Scientist: The target is a putative ML domain protein from the tick Amblyomma sculptum.

Target sequence: MIRYALIALLVGLACGQRKDVSFWDCGSKAKVSSIQIEPCDSDPCVLKRGETSKVHFKIISDQDTKTVRLTGKFKAWFVWMPIPGFSQDLCKGVFDCPISKGEKAEGAMRFSIASYVLPMKTAVEFKISGDEGSSVCVRANVIIK

Starting minibinder: NEEEDDDEYYLPENKELLEAIVEKAVKVTKEEIRKKANGKQAKELLKLLKKLKKIVMKNPKKIKYFSPIYRYLKKGEVEEAIEELEEIIEEDEQ

A model of the two together, with the target as the first chain:
């Protein structure tokens, strides 16, 4: 099991099609080592509506947890709004759950911005929660087109 | 692929999304009023905020007016928030 986890972490470090994005903390208890978006060729990343992107996470878990849930918000003026339909169980195909406290976890997931969302320069928030509550909260600037 | 597209799409095209954003803006503003204003100030702010909501629902471009009000309240500058709201409402009524 440890052997497979290490291999998965190494494979996730592909170059050339990903970009590390600048992010800031909004209440993480876990250590967030990196966030990369693919495809992305600028910081902030330009995300086109209706196109699929990938986000890659590397974290060190703060808790023992059987559940891992990702949610997201976007900033509309000064308020943070839930991204419609953006709530995912990361134990399904992203992480091998359960996750132990101190475990290095790496995952990737696909996402897209719905066609009816306004073009804007804004920020997004990704929050990951487990059985003991909030684990990751990070924010990043993006340009939606 | 130009920045010009950003100006064309500042406003929600979806009335339901616009309404949700406005309701959230009102909600978070009310929370700051509760924290920062005394009873008299709170009553006045809530009355003015209701008027601002109506203005924004008629003209979505005016949603930006929530920002300075919220900013004043976050700083604890409650009288400034009242004055700014009154000014916005007076300009709209003319």
């Amino acid at each position: 099991m440890i052997r497979y986890a290490l291999i998965a972490l190494l494979v996730g470090l592909a170059c050339g099609q990903r970009k590390d994005v600048s992010f800031w903390d909004c209440g993480s208890k876990a250590k967030v080592s990196s966030i990369q978006i693919e495809p992305c060729d600028s910081d902030p990343c330009v995300l086109k509506r209706g196109e699929t992107s990938k986000v890659h996470f590397k974290i060190i878990s703060d808790q023992d947890t059987k559940t891992v849930r990702l949610t997201g918000k976007f900033k509309a003026w000064f308020v943070w709004m839930p991204i419609p339909g953006f709530s995912q169980d990361l134990c399904k195909g992203v992480f091998d759950c359960p996750i132990s406290k101190g475990e290095k976890a790496e995952g990737a997931m696909r996402f897209s911005i719905a066609s009816y969302v306004l073009p804007m320069k804004t920020a997004v928030e990704f929050k990951i929660s487990g059985d003991e509550g909030s684990s990751v909260c990070v924010r990043a600037n993006v340009i939606i087109k | 692929n130009e920045e010009e597209d950003d100006d064309e799409y500042y406003l929600p095209e979806n009335k339901e999304l616009l309404e949700a954003i406005v309701e959230k803006a009102v909600k978070v503003t009310k929370e700051e009023i509760r924290k920062k204003a005394n009873g008299k100030q709170a009553k006045e702010l809530l009355k003015l905020l209701k008027k601002l909501k109506k203005i924004v629902m008629k003209n979505p471009k005016k949603i930006k007016y929530f920002s300075p009000i919220y900013r004043y309240l976050k700083k604890g500058e409650v009288e400034e928030a009242i004055e700014e709201l009154e000014e916005i409402i007076e300009e709209d009524e003319q």

Which site are we looking at?

Colleague: Target residues F74 to M81, two strand segments joined by a loop at W77 and F78, together with L118 to T122. Structures and outcomes here are computed, not measured, with each effect judged by comparing predicted interfaces.

Scientist: What do the binder edits N1D + S67E + Y70L do?

Colleague: They are predicted to weaken binding. They add acidic side chains at the N-terminus and in helix 4, and remove a ring. Neither design docks convincingly, so contacts offer no explanation. The start remains the working design.

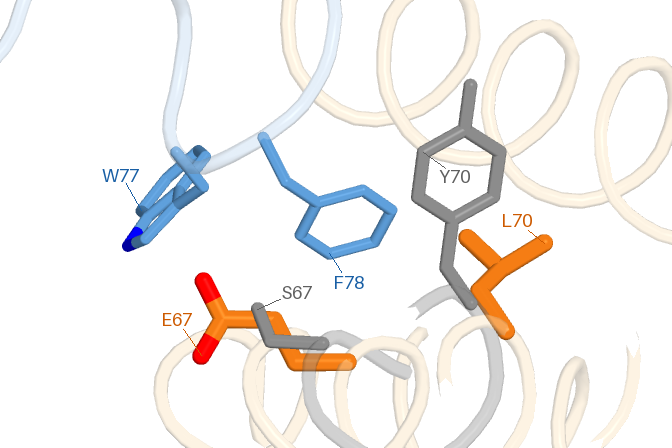
S67E + Y70L near target W77 and F78, with old side chains gray, new ones orange and target residues blue. Dashes in these pictures mark polar contacts in a single prediction; a bond that most other predictions lack is treated as absent in the text.

Scientist: And Y9K + P12F + I21L?

Colleague: Predicted affinity is lower. These edits alter the loop after helix 1 and a hydrophobic residue in helix 2, but there is still no reliable placement to interpret.

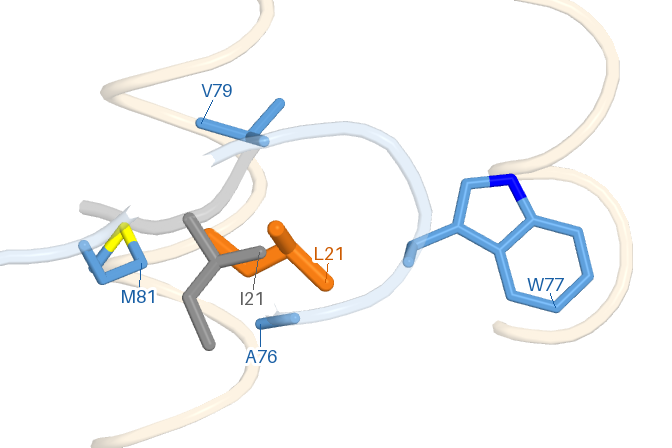
I21L with target A76, W77, V79 and M81.

Scientist: What about Y9M + Y10P?

Colleague: The modelled interaction gets much stronger, and this becomes the working design. The binder now has a well-defined position, with M9 against target A76, W77 and M120, and P10 against L118 and M120. Flexible methionine may fit this nonpolar patch while proline stiffens the loop, though their contributions can't be separated.

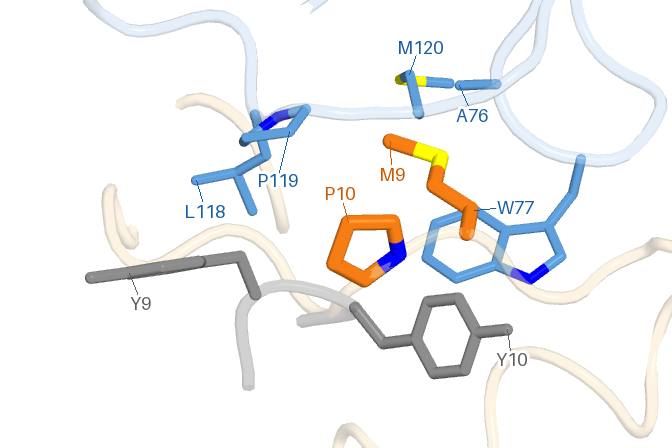
Y9M + Y10P with target A76, W77 and L118 to M120, the old binder superimposed on the new pose.

Scientist: How does P10R + L11Y + L17T fare?

Colleague: It is predicted to bind far worse, with no dependable docking. P10 lay on target L118 and M120, while L11 grazed L118 and L17, in helix 2, grazed F74. Charged or more polar replacements may suit these greasy partners poorly.

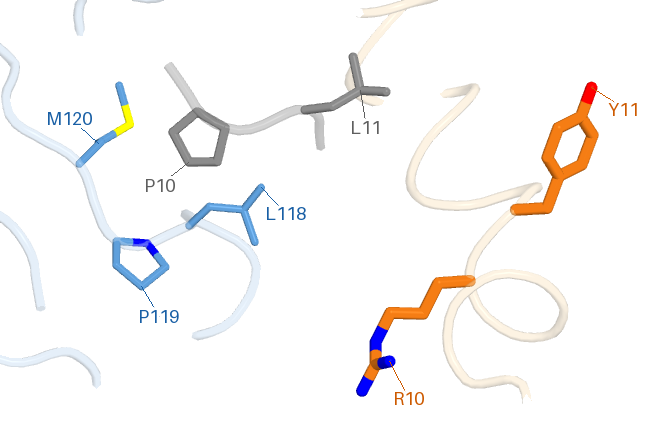
P10R + L11Y overlaid on the earlier pose, beside target L118, P119 and M120.

Scientist: What does A25Q do?

Colleague: It is predicted to strengthen binding, so it joins the working design. In helix 2, alanine reached only target F78, whereas glutamine also reaches V79, presumably through its extra length. Binder D6 also gains contact with W77, and V28 with V79.

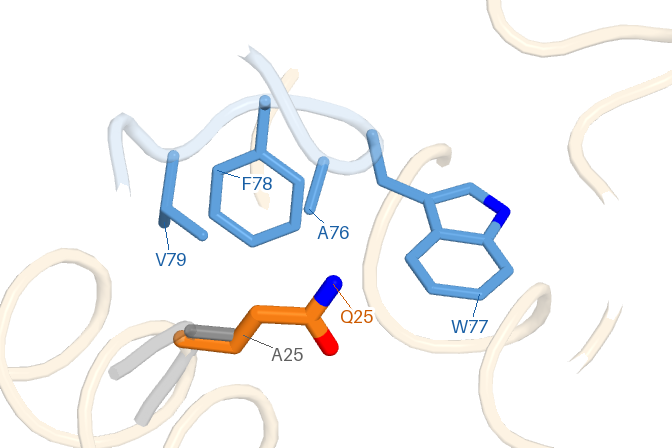
A25Q with target A76, W77, F78 and V79.

Scientist: And I21M + V28I + I63F?

Colleague: Predicted affinity drops sharply, and the placement becomes uncertain. I21 sat against target A76, W77 and M81, V28 against F78 and V79, and helix 4's I63 against W77. All stay hydrophobic, so shape or bulk is the likely problem.

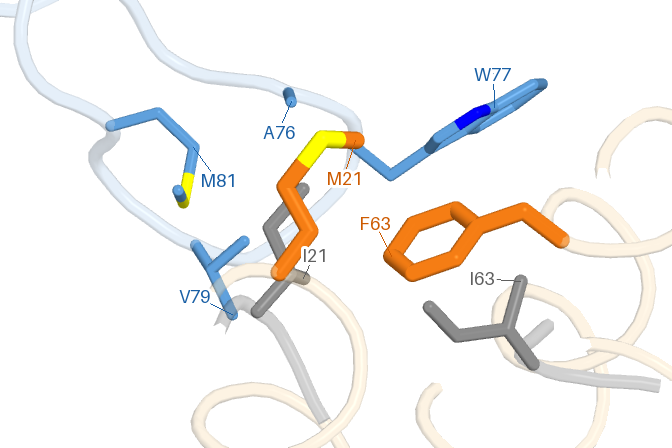
I21M + I63F with target A76, W77, V79 and M81.

Scientist: What about K64R?

Colleague: The modelled interaction is essentially unchanged. Either side chain brings a positive charge to helix 4 and only brushes target W77. The working design keeps lysine.

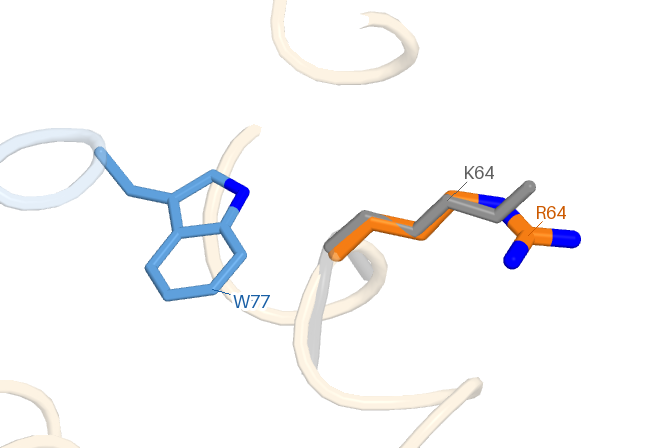
K64R beside target W77.

Scientist: What happens with S67A?

Colleague: It is predicted to weaken binding greatly, leaving no trustworthy pose. S67, in helix 4, only skims target W77 and F78. Its hydroxyl may matter, but such light contacts don't explain the loss.

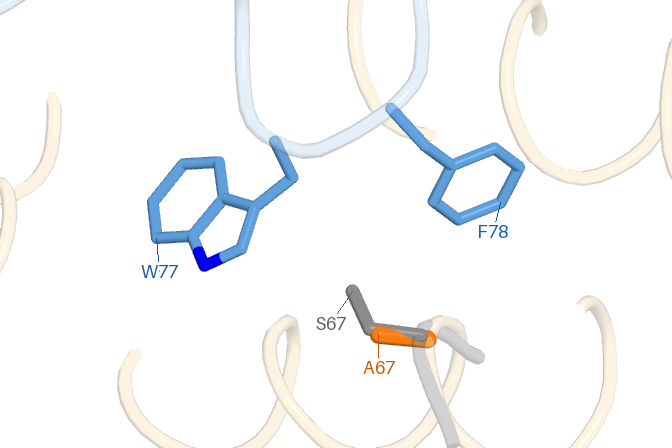
S67A with target W77 and F78.

Scientist: And S67M?

Colleague: This candidate is also predicted to bind far worse, without settling on the target. With both smaller and larger nonpolar replacements faring poorly, I infer that this spot suits something small and polar.

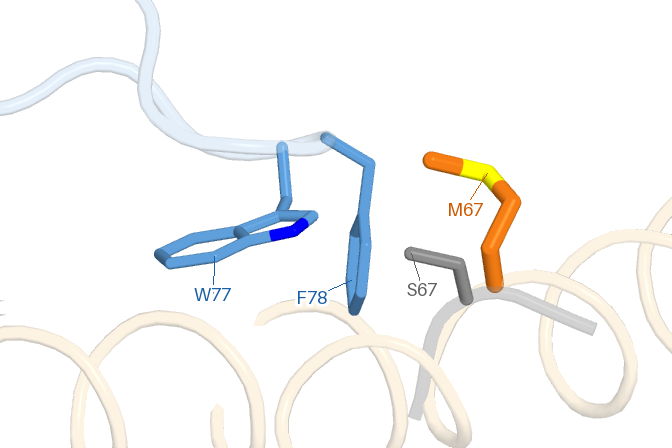
S67M overlaid on the earlier pose, near target W77 and F78.

Scientist: What comes of E4Q + D5E + K24L?

Colleague: The modelled interaction gets much weaker, and docking is unreliable. In helix 1, E4 had no consistent partner and D5 grazed target K121. K24, in helix 2, lay across V79 and M81. Leucine may lack the reach of lysine's hydrocarbon stem, though the other edits could be responsible.

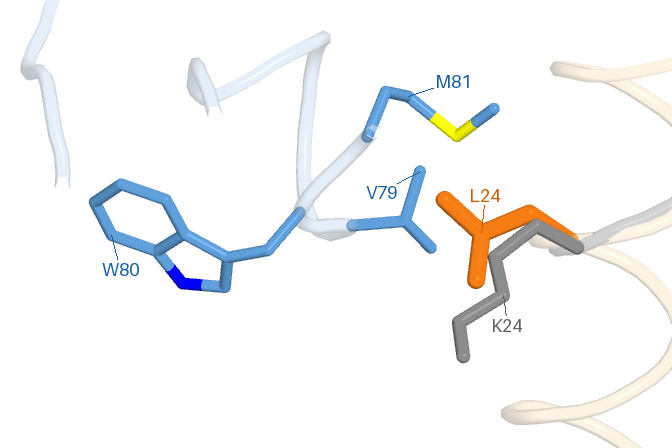
K24L overlaid on the earlier pose, beside target V79, W80 and M81.

Scientist: How about L17W + I21L + Q25F?

Colleague: Predicted affinity is far lower. The binder shifts, and its P12 loses target W77. Position 17 keeps F74, and F25 adds W77 to F78 and V79, but L21 gives up A76 and W77, retaining only M81. The larger rings may displace helix 2, or leucine may fit less well than isoleucine.

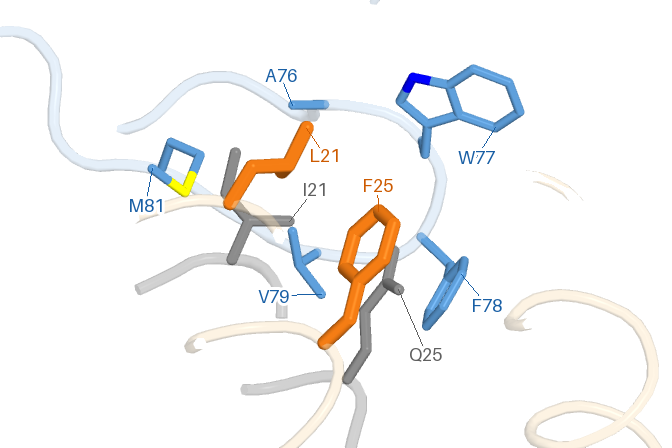
Q25F + I21L with target A76, W77, F78, V79 and M81.

Scientist: And K51R + K64R?

Colleague: Predicted binding stays about level, so neither is kept. Both edits preserve charge. Position 51, in helix 3, has no lasting target contact with either residue, and position 64 still just grazes W77.

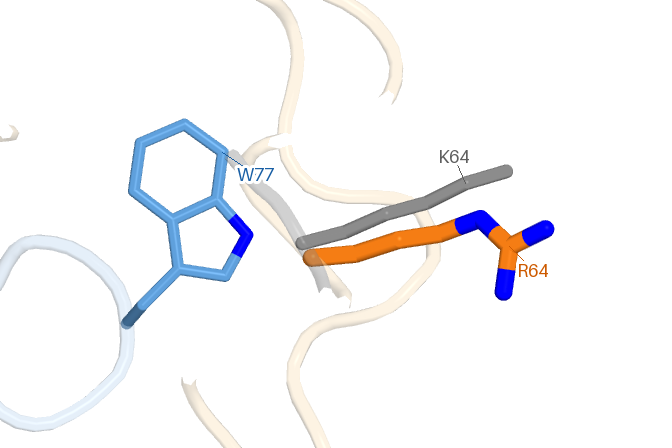
K64R next to target W77.

Scientist: What does M9F do?

Colleague: It is predicted to weaken binding substantially, and the pose is no longer credible. Methionine nestled among target A76, W77 and M120, where a rigid ring probably fits badly. That is consistent with the start, which has tyrosine here.

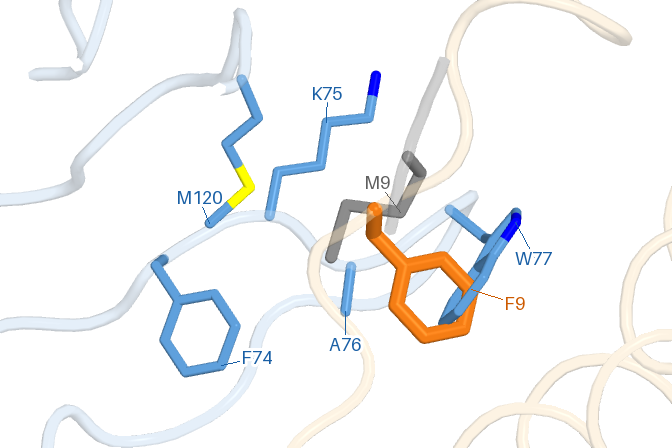
M9F overlaid on the earlier pose, with target F74 to W77 and M120.

Scientist: What about Y70I?

Colleague: The modelled interaction becomes far weaker, with no clear docking. Y70, in helix 4, rested against target F78. Branched isoleucine presumably can't replace that broad aromatic face.

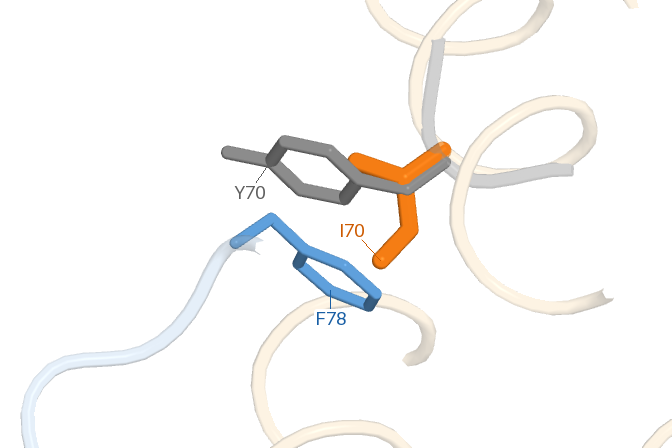
Y70I overlaid on the earlier pose, beside target F78.

Scientist: And L11V + K15P + T29L?

Colleague: This candidate is predicted to bind better and becomes the working design. In helix 2, T29 only skimmed target F78, whereas nonpolar L29 sits firmly against it. V11 brushes W77 as well as L118, and position 15 remains without a steady partner. Meanwhile, binder M9 loses A76 and M120, and L17 loses F74. Better coverage of F78 may outweigh those losses, but no edit is tested alone.

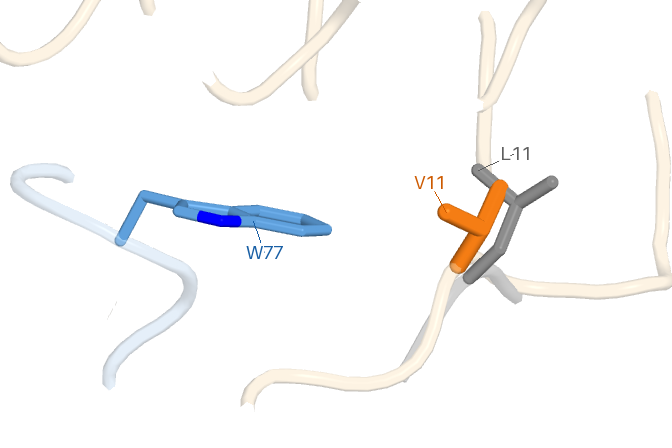
L11V beside target W77.

Scientist: How does E8L + Q25Y fare?

Colleague: Predicted affinity falls steeply, and the binder has no secure placement. E8, in helix 1, grazed target K121, and Q25 lay against F78 and V79. Losing the negative charge may hurt, or tyrosine may be too bulky. The earlier Q25F candidate fits the second reading, but it also carries other edits.

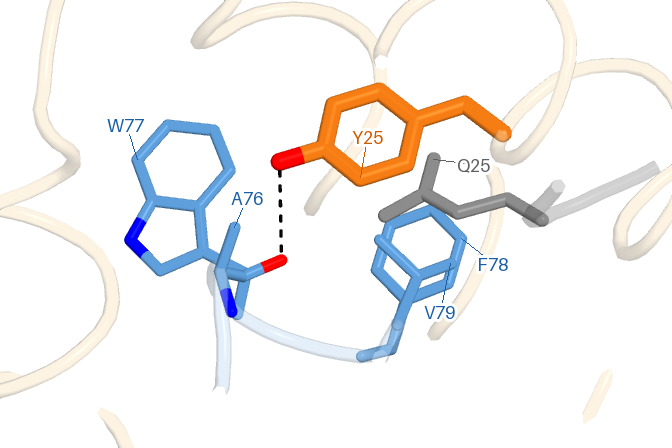
Q25Y with target A76, W77, F78 and V79.

Scientist: What happens with F66L?

Colleague: It is predicted to bind about equally well. Leucine keeps this helix 4 contact with target F78, and binder M9 regains A76. A nonpolar side chain seems sufficient here, though the working design retains phenylalanine.

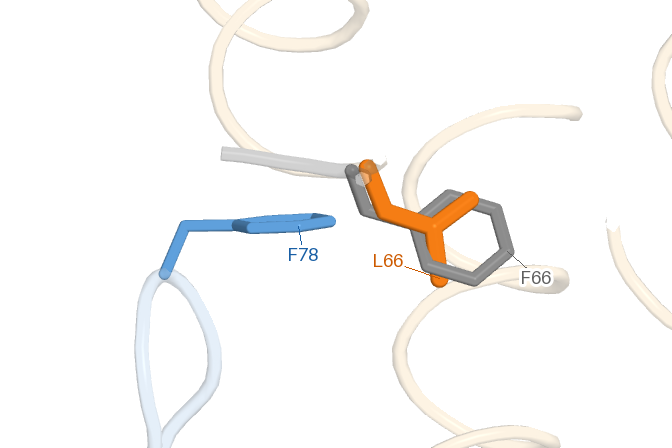
F66L beside target F78.

Scientist: And Y70E?

Colleague: It is predicted to weaken binding severely, leaving the placement in doubt. A carboxylate replaces the ring that met target F78. Since isoleucine also fares poorly, the missing tyrosine probably matters beyond the added charge.

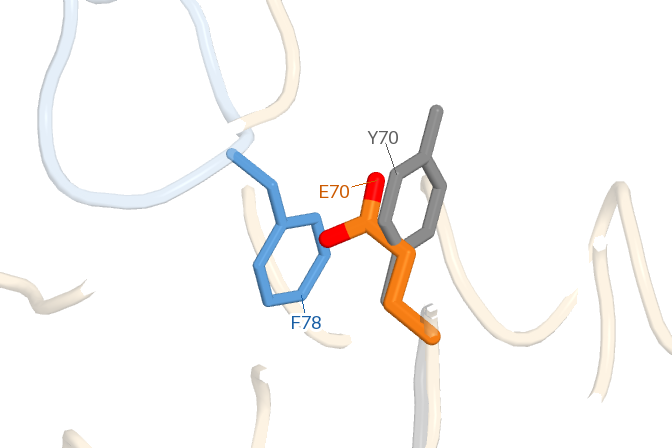
Y70E overlaid on the earlier pose, beside target F78.

Scientist: Which design comes out best overall?

Colleague: The one carrying Y9M + Y10P + L11V + K15P + A25Q + T29L, which is predicted to bind far better than the start, with a confidently modelled interface.

Final sequence: NEEEDDDEMPVPENPELLEAIVEKQVKVLKEEIRKKANGKQAKELLKLLKKLKKIVMKNPKKIKYFSPIYRYLKKGEVEEAIEELEEIIEEDEQ

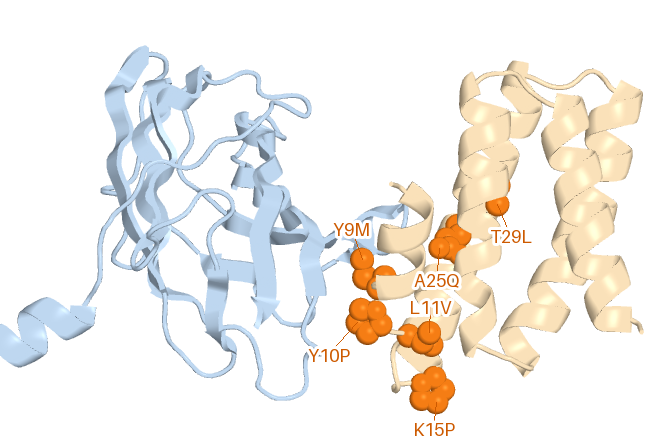
The final complex, with the target pale blue, the binder pale orange and side chains differing from the start as orange spheres.

Scientist: So what does this target want from a binder?

Colleague: The predictions favor closely fitted, largely nonpolar packing around target W77 and F78. Binder M9, P12, I21 and I63 surround W77, as does D6, which also makes a backbone hydrogen bond with it. Q25, V28, L29, F66 and Y70 cover F78. Helix 2 extends over V79 and M81 through I21, K24, Q25 and V28, while P10 meets L118 and M120.

The clearest predicted preferences are flexible methionine at 9, slender glutamine at 25, small polar serine at 67 and aromatic tyrosine at 70. Proline at 10, branched hydrophobics at 21, 28 and 29, and long lysine at 24 rest on combined edits, so they are less certain. Position 66 accepts leucine, and 51 and 64 accept arginine. The predictions argue against a ring at 9, probably also at 25, and against stripping the hydroxyl from 67 or the ring from 70.